Tuning a minibinder against a C-type lectin protein

The target is C-type lectin domain family 4 member K-like, from Metatheria, and the binder is an 88-residue minibinder.

Target sequence: MNLEIKTLKDSLEKVNTTYNVLRQQHEILMKRDSLTWKIYSGNLYYFSYDIKSWEEAEKFCVSQNSHLASVTSVGEQEFLYKTLKGERHWIGLNDRHTEDTWTWEDGTIYDAVQSKGFWIPGQPTNYQGKEDCVEIKIESLASWNDENCELKYKFICKSPLGP

Starting binder sequence: SYAPYIREFRQVLLVARVAKREGDKDNLQEVKKTLKAGLEQLEREANAAGDDDVVLYETIEKGLDIAETSDDAQEVIDILEALIEVLQ

Structure prediction before any mutation:
């Protein structure tokens, strides 16, 4: 009788522990899904859970009929850096084709005057040939950093909404 | 063909469901703005094509009203589902 009660109590504790682990895992997965999709100003944004090199991230975005995100206004920059909450994310700005000639991978024209305030002070650096891709690095309006494209970060895909 | 609108509204519906689940009021407002703009464009295209489907226009008008006035994410979800159904 006492052994049966102890065995049952041990089994209940094990079941409860397993249940709590599974519930916590489920809640984490549900929060990840809720953070993957947002709309801002007529565009659909995907915020990745996974990390990828810049090129792998762009390939993923293209598979989703999108590109790594361009940023063309103060409002868009504010939406992005506030959503990211300081986690480093790749965006579509790069100078991989011609050093110091920044281009958006989605074909948006880069406006150096408009974008000046989005760079972290002192960026981009003059470090030749090794930091050709741009990330949002910190939770600030001035948050862009040029970085080695082979490093793996989270990333943002952007596509226009509409017919 | 209204296929591009069905595709857009399905994307908007996905985001509306996420916004409701998380209580994301700011993103619900972005959903409503996007819905309104899509419906205005759909209405212009339907008029230009001479479409006389009364149910389509009634659904558009209801959707415009919900996008303007509703703070209930479920109402936004319901009208998106109705729009997708009517357009198929």
């Amino acid at each position: 009788m006492n052994l049966e009660i102890k065995t049952l109590k041990d089994s209940l504790e094990k079941v409860n522990t397993t249940y709590n682990v599974l519930r916590q895992q489920h809640e984490i997965l549900m929060k990840r899904d809720s953070l993957t999709w947002k709309i801002y100003s007529g565009n659909l944004y995907y915020f990745s859970y996974d990390i990828k090199s810049w090129e792998e991230a762009e390939k993923f975005c293209v598979s989703q009929n999108s590109h790594l995100a361009s940023v063309t206004s103060v409002g868009e920059q504010e939406f992005l850096y506030k959503t990211l909450k300081g986690e480093r994310h790749w965006i579509g700005l790069n100078d991989r084709h011609t050093e110091d000639t920044w281009t958006w991978e989605d074909g948006t024209i880069y406006d150096a005057v408009q974008s000046k305030g989005f760079w972290i002070p002192g960026q981009p650096t003059n470090y030749q040939g090794k930091e050709d891709c741009v990330e949002i690095k910190i939770e600030s309006l001035a948050s862009w950093n040029d970085e080695n494209c082979e490093l793996k970060y989270k990333f943002i895909c952007k596509s226009p909404l509409g017919p | 063909s209204y296929a591009p609108y069905i595709r857009e509204f399905r994307q908007v519906l996905l985001v509306a469901r996420v916004a409701k689940r998380e209580g994301d009021k700011d993103n619900l407002q972005e959903v409503k703005k996007t819905l309104k703009a899509g419906l205005e464009q759909l209405e212009r295209e339907a008029n230009a094509a001479g479409d006389d489907d009364v149910v389509l226009y009634e659904t558009i008008e209801k959707g415009l009203d919900i996008a303007e006035t509703s703070d209930d994410a479920q109402e936004v979800i319901d009208i998106l589902e109705a729009l997708i159904e009517v357009l198929q």

The site on the target centers on a strand running from W37 to Y40. Around it lie helical S34 and L35, a loop at S41 and G42, the strand residue L44, and the tail formed by L161, G162 and P163. The binder meets this surface with its first two helices and the loop between them.

All structures and binding effects here are computed by a predictive model, not measured. Each design is made from the best one so far, called the current lead, and compared with it.

Design 1. E30H replaces a glutamate in binder helix 2 that rests against target I39 and Y40 and hydrogen-bonds to the backbone of S41. The prediction is that E30H is likely a wash, so the starting design remains the current lead. Histidine keeps the packing but loses the hydrogen bond, which suggests that this bond is dispensable.

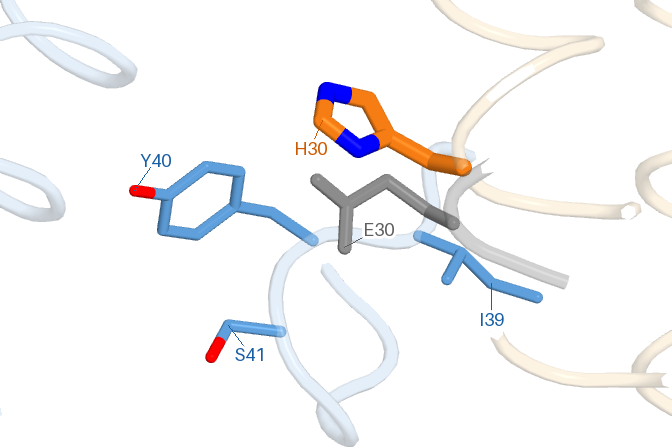
E30H beside target I39, Y40 and S41, with the old side chain in gray, the new one in orange and target residues in blue. Dashes in these pictures mark polar contacts in a single prediction; the description keeps to bonds found in a majority of the models.

Design 2. V18I enlarges a helix 1 valine that touches target S34. Set against the current lead, the variant is predicted to bind better, and it becomes the new lead. Isoleucine retains S34 and also reaches W37, so its extra carbon probably helps cover the tryptophan's nonpolar ring.

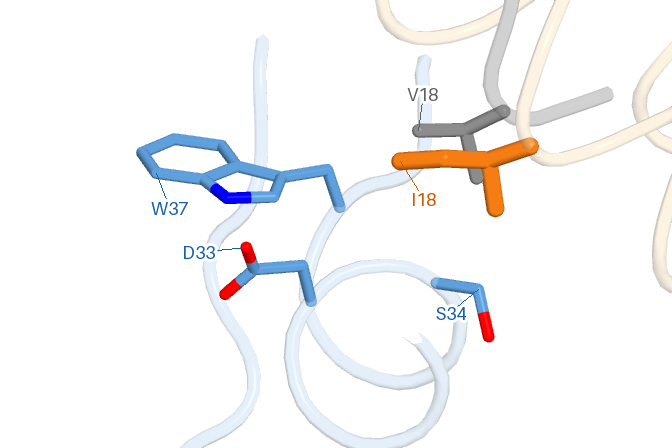
V18I with target D33, S34 and W37.

Design 3. L14K/I18D puts charges at two helix 1 positions, where L14 contacts target W37 and I18 contacts S34 and W37. The pair is predicted to make the binder bind far worse and is dropped. No reliable bound arrangement emerges. Burying charges against tryptophan is a plausible cost, though neither substitution can be blamed individually.

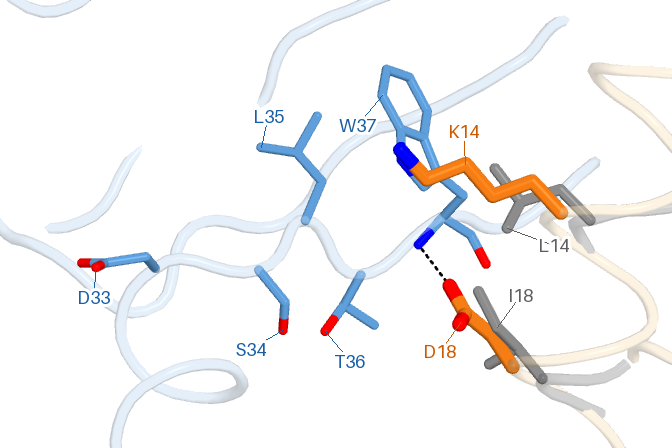
L14K/I18D with the target segment from D33 to W37.

Design 4. I18K/D24A changes the isoleucine lying against target S34 and W37, along with the loop aspartate that forms a salt bridge with target K38. Should these substitutions be made, recognition of the target is expected to deteriorate sharply, so the current lead stands. The binder can no longer be placed with confidence. Lost nonpolar packing, the missing charge pair, or both could be responsible.

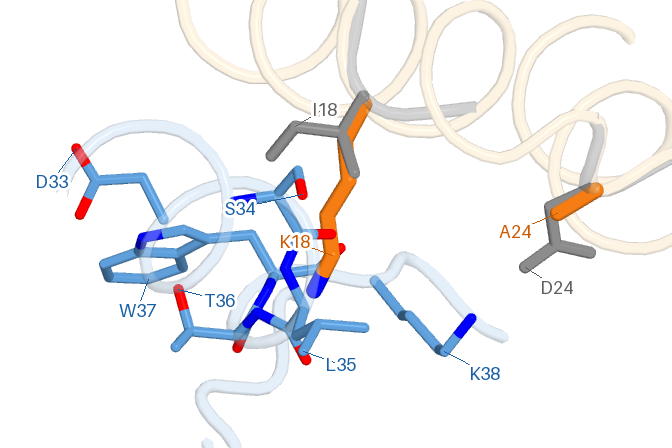
I18K/D24A laid onto the earlier design's pose, with target D33 through K38.

Design 5. L14M exchanges the helix 1 leucine on target W37 for methionine. The variant will presumably show stronger binding than the current lead, according to the model, and is carried forward. M14 still contacts W37 and gains no new partner. Its flexible, sulfur-containing side chain may simply fit the ring better than branched leucine does.

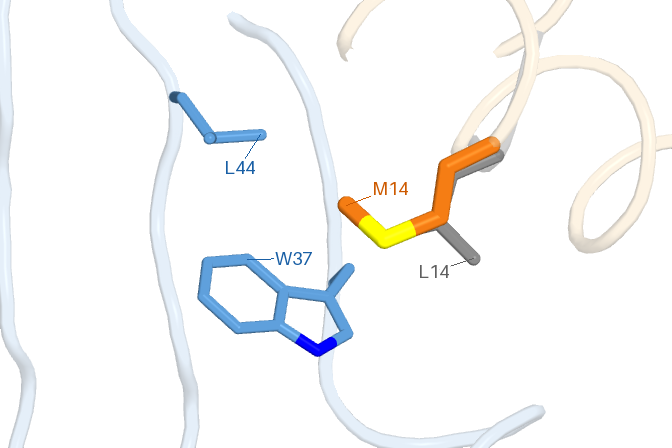
L14M with target W37 and L44.

Design 6. E30Q removes the charge from the binder glutamate that contacts target I39 and Y40 and bonds to the S41 backbone. Introduced into this binder, it is a predicted setback for binding and is not kept. Glutamine preserves all these interactions, so the contacts do not explain the loss. Nor does charge alone, since the usually neutral histidine is tolerated.

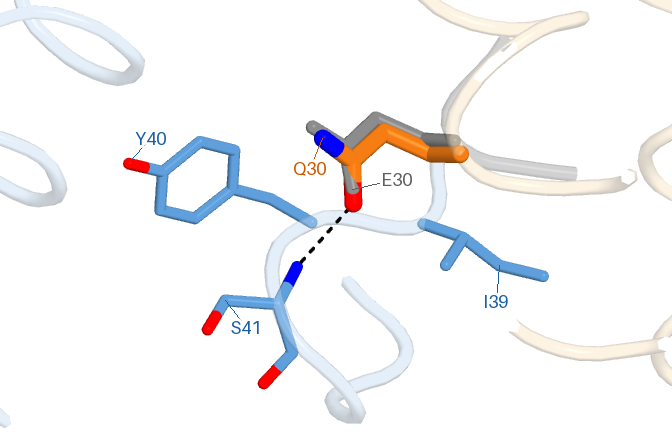
E30Q with target I39, Y40 and S41.

Design 7. N27Q/E30Y alters two helix 2 residues. N27 leans on target K38 and hydrogen-bonds to the I39 backbone, while E30 meets I39, Y40 and the S41 backbone. In predicted binding, the pair is likely a wash, and the current lead is retained. Q27 reproduces the asparagine's interactions, and Y30 lies against I39 and Y40 without the hydrogen bond. Both changes could be neutral, or their effects could cancel.

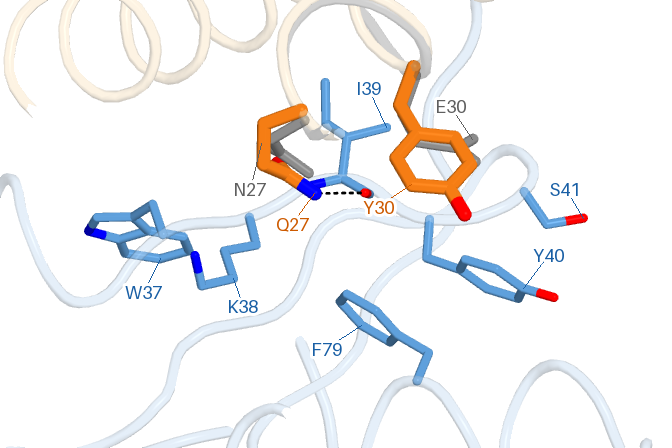
N27Q/E30Y with target W37 through S41 and F79.

Design 8. E8G/Q41E changes residues facing the target's tail: E8 in helix 1 touches G162, and Q41 in helix 2 touches P163. Compared with the current lead, the variant has weaker computed binding and is set aside. G8 makes no lasting contact, and E41 only grazes P163. Reduced coverage of the tail may be the cause, and glycine may also loosen the helix, but the substitutions are not tested separately.

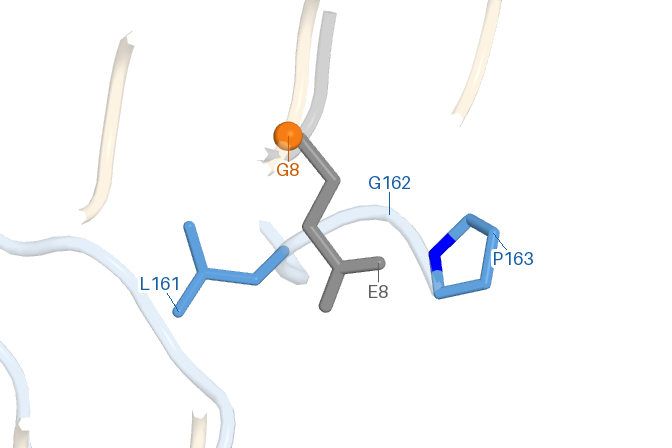
E8G with target L161, G162 and P163.

Design 9. E30W places tryptophan where the binder's glutamate meets target I39, Y40 and the S41 backbone. As modelled, it makes the binder bind much worse, and E30 stays. The variant has no dependable pose from which to read contacts. Its double ring may be hard to accommodate where the single rings of histidine and tyrosine can still pack.

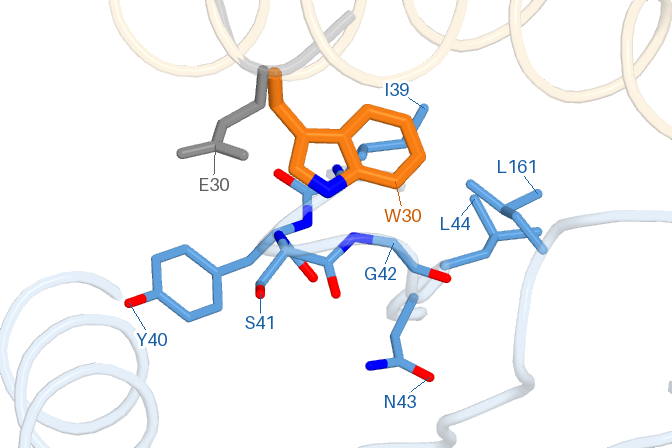
E30W laid onto the earlier design's pose, with target I39 through L44 and L161.

Design 10. R21T shortens a helix 1 arginine that touches target M30 in the current lead. Should it be made, recognition is predicted to continue essentially unaltered, and the lead does not change. Threonine has no persistent target partner, suggesting that the arginine's contact contributes little.

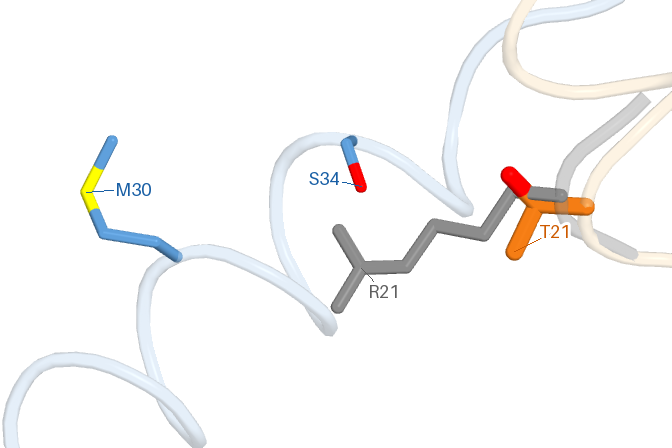
R21T with target M30 and S34.

Design 11. E30M puts a flexible nonpolar chain in place of the binder glutamate beside target I39, Y40 and S41. The variant is expected to show far weaker binding than the current lead and is discarded. No convincing complex is obtained. Methionine is smaller than tyrosine, so bulk alone cannot account for this position's preferences, and a polar group near the side chain's tip may also matter.

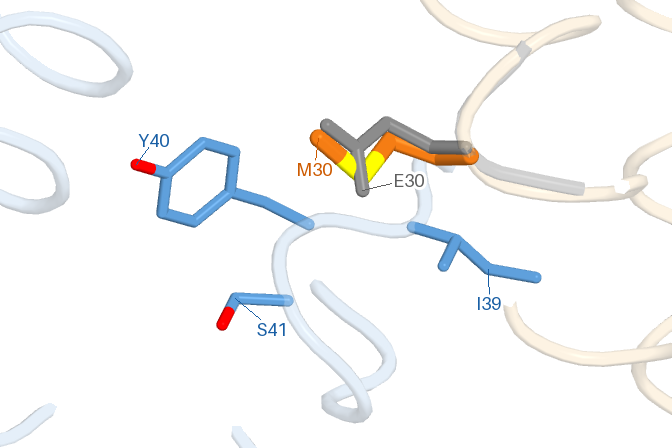
E30M laid onto the earlier design's pose, with target I39, Y40 and S41.

Design 12. N27Q, now on its own, lengthens the helix 2 amide that contacts target K38 and bonds to the I39 backbone. Introduced into this binder, it is a predicted improvement for binding and gives the new lead. The partners are unchanged, but the extra reach may allow a better hydrogen-bond geometry. Because design 7 starts from the same lead, E30Y appears to offset this benefit there.

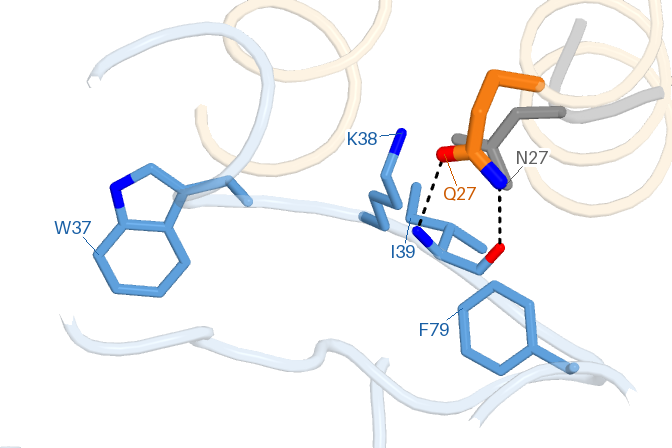
N27Q with target W37, K38, I39 and F79.

Design 13. L39A trims a leucine in binder helix 2 that has no regular contact with the target. By prediction, L39A is likely a setback, and the leucine is kept. Alanine makes no steady contact either, so the interface offers no explanation. The leucine may support the binder's own fold.

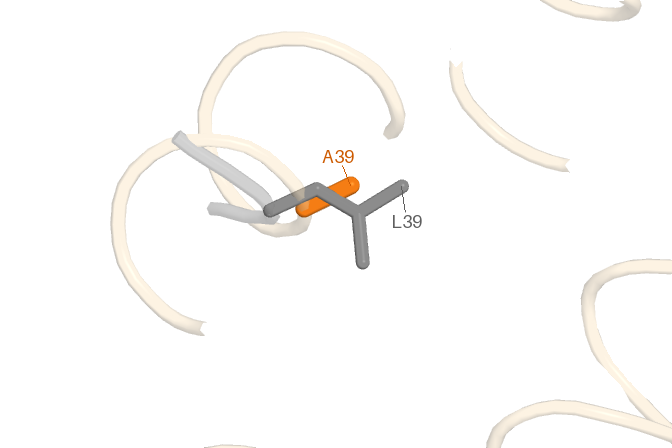
L39A in the binder, with no target residue near enough to be drawn.

Design 14. E8F/A37R replaces the helix 1 glutamate on target G162 and a helix 2 alanine with no stable target partner. Weighed against the current lead, the variant's modelled binding is judged better, and both substitutions are adopted. F8 spreads across L161, G162 and P163, whereas R37 only brushes target G42. An aromatic ring suits this largely nonpolar tail, although neither substitution is isolated and the gain belongs to the pair.

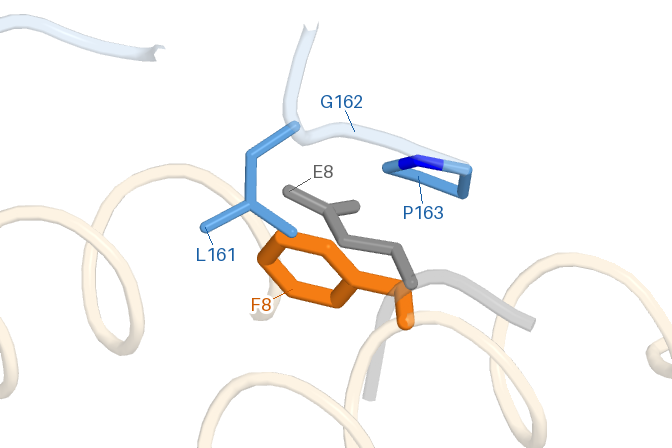
E8F with target L161, G162 and P163.

Design 15. F8Y adds a hydroxyl to the binder ring that covers target L161, G162 and P163. With it, the binder is predicted to bind about the same, so F8 remains. Tyrosine covers the same residues, which suggests that the ring does the packing and the hydroxyl adds little.

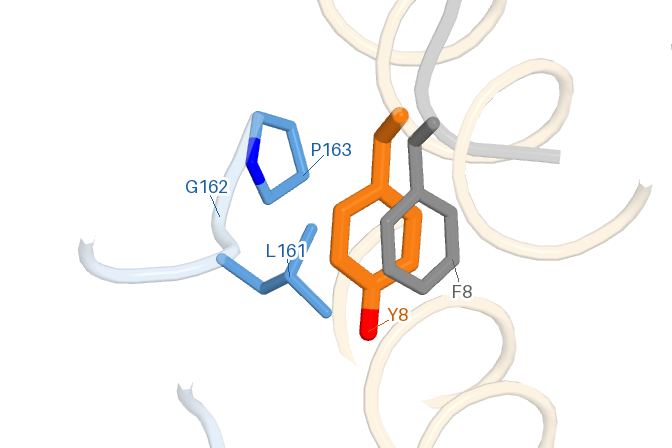
F8Y with target L161, G162 and P163.

The best design overall is design 14, which carries E8F/L14M/V18I/N27Q/A37R relative to the start. Its predicted binding is far better than the starting binder's, and its interface is modelled with confidence.

Final binder sequence: SYAPYIRFFRQVLMVARIAKREGDKDQLQEVKKTLKRGLEQLEREANAAGDDDVVLYETIEKGLDIAETSDDAQEVIDILEALIEVLQ

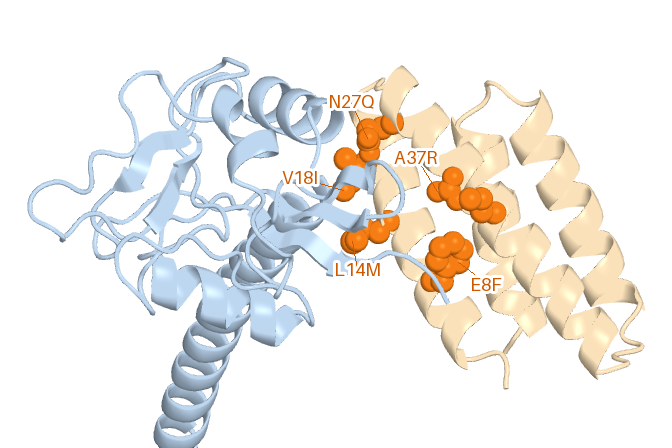
The final complex, with the target in pale blue, the binder in pale orange and side chains that differ from the start as orange spheres.

The predictions favor a binder that covers two nonpolar patches on this target. At target W37, they prefer methionine at binder position 14 and isoleucine at 18, alongside the unchanged V15. At the target's tail, phenylalanine and tyrosine serve about equally at binder position 8, both tested only with R37 present. Binder P4 and Y5 also lie against target P163, and binder Q11 and T34 against target L161.

Along the target's central strand, the favored side chains are polar. Glutamine at binder position 27 bonds to the I39 backbone, and the binder's acidic E22 and D24 pair with target K38 in the final model. Binder position 30 is best left as glutamate against target I39 and Y40, with histidine a comparable option.

The predictions disfavor tryptophan or methionine at binder position 30 and, less severely, glutamine there or alanine at 39. They also argue against charging positions 14 and 18 together, combining lysine at 18 with the loss of D24, and pairing glycine at 8 with glutamate at 41.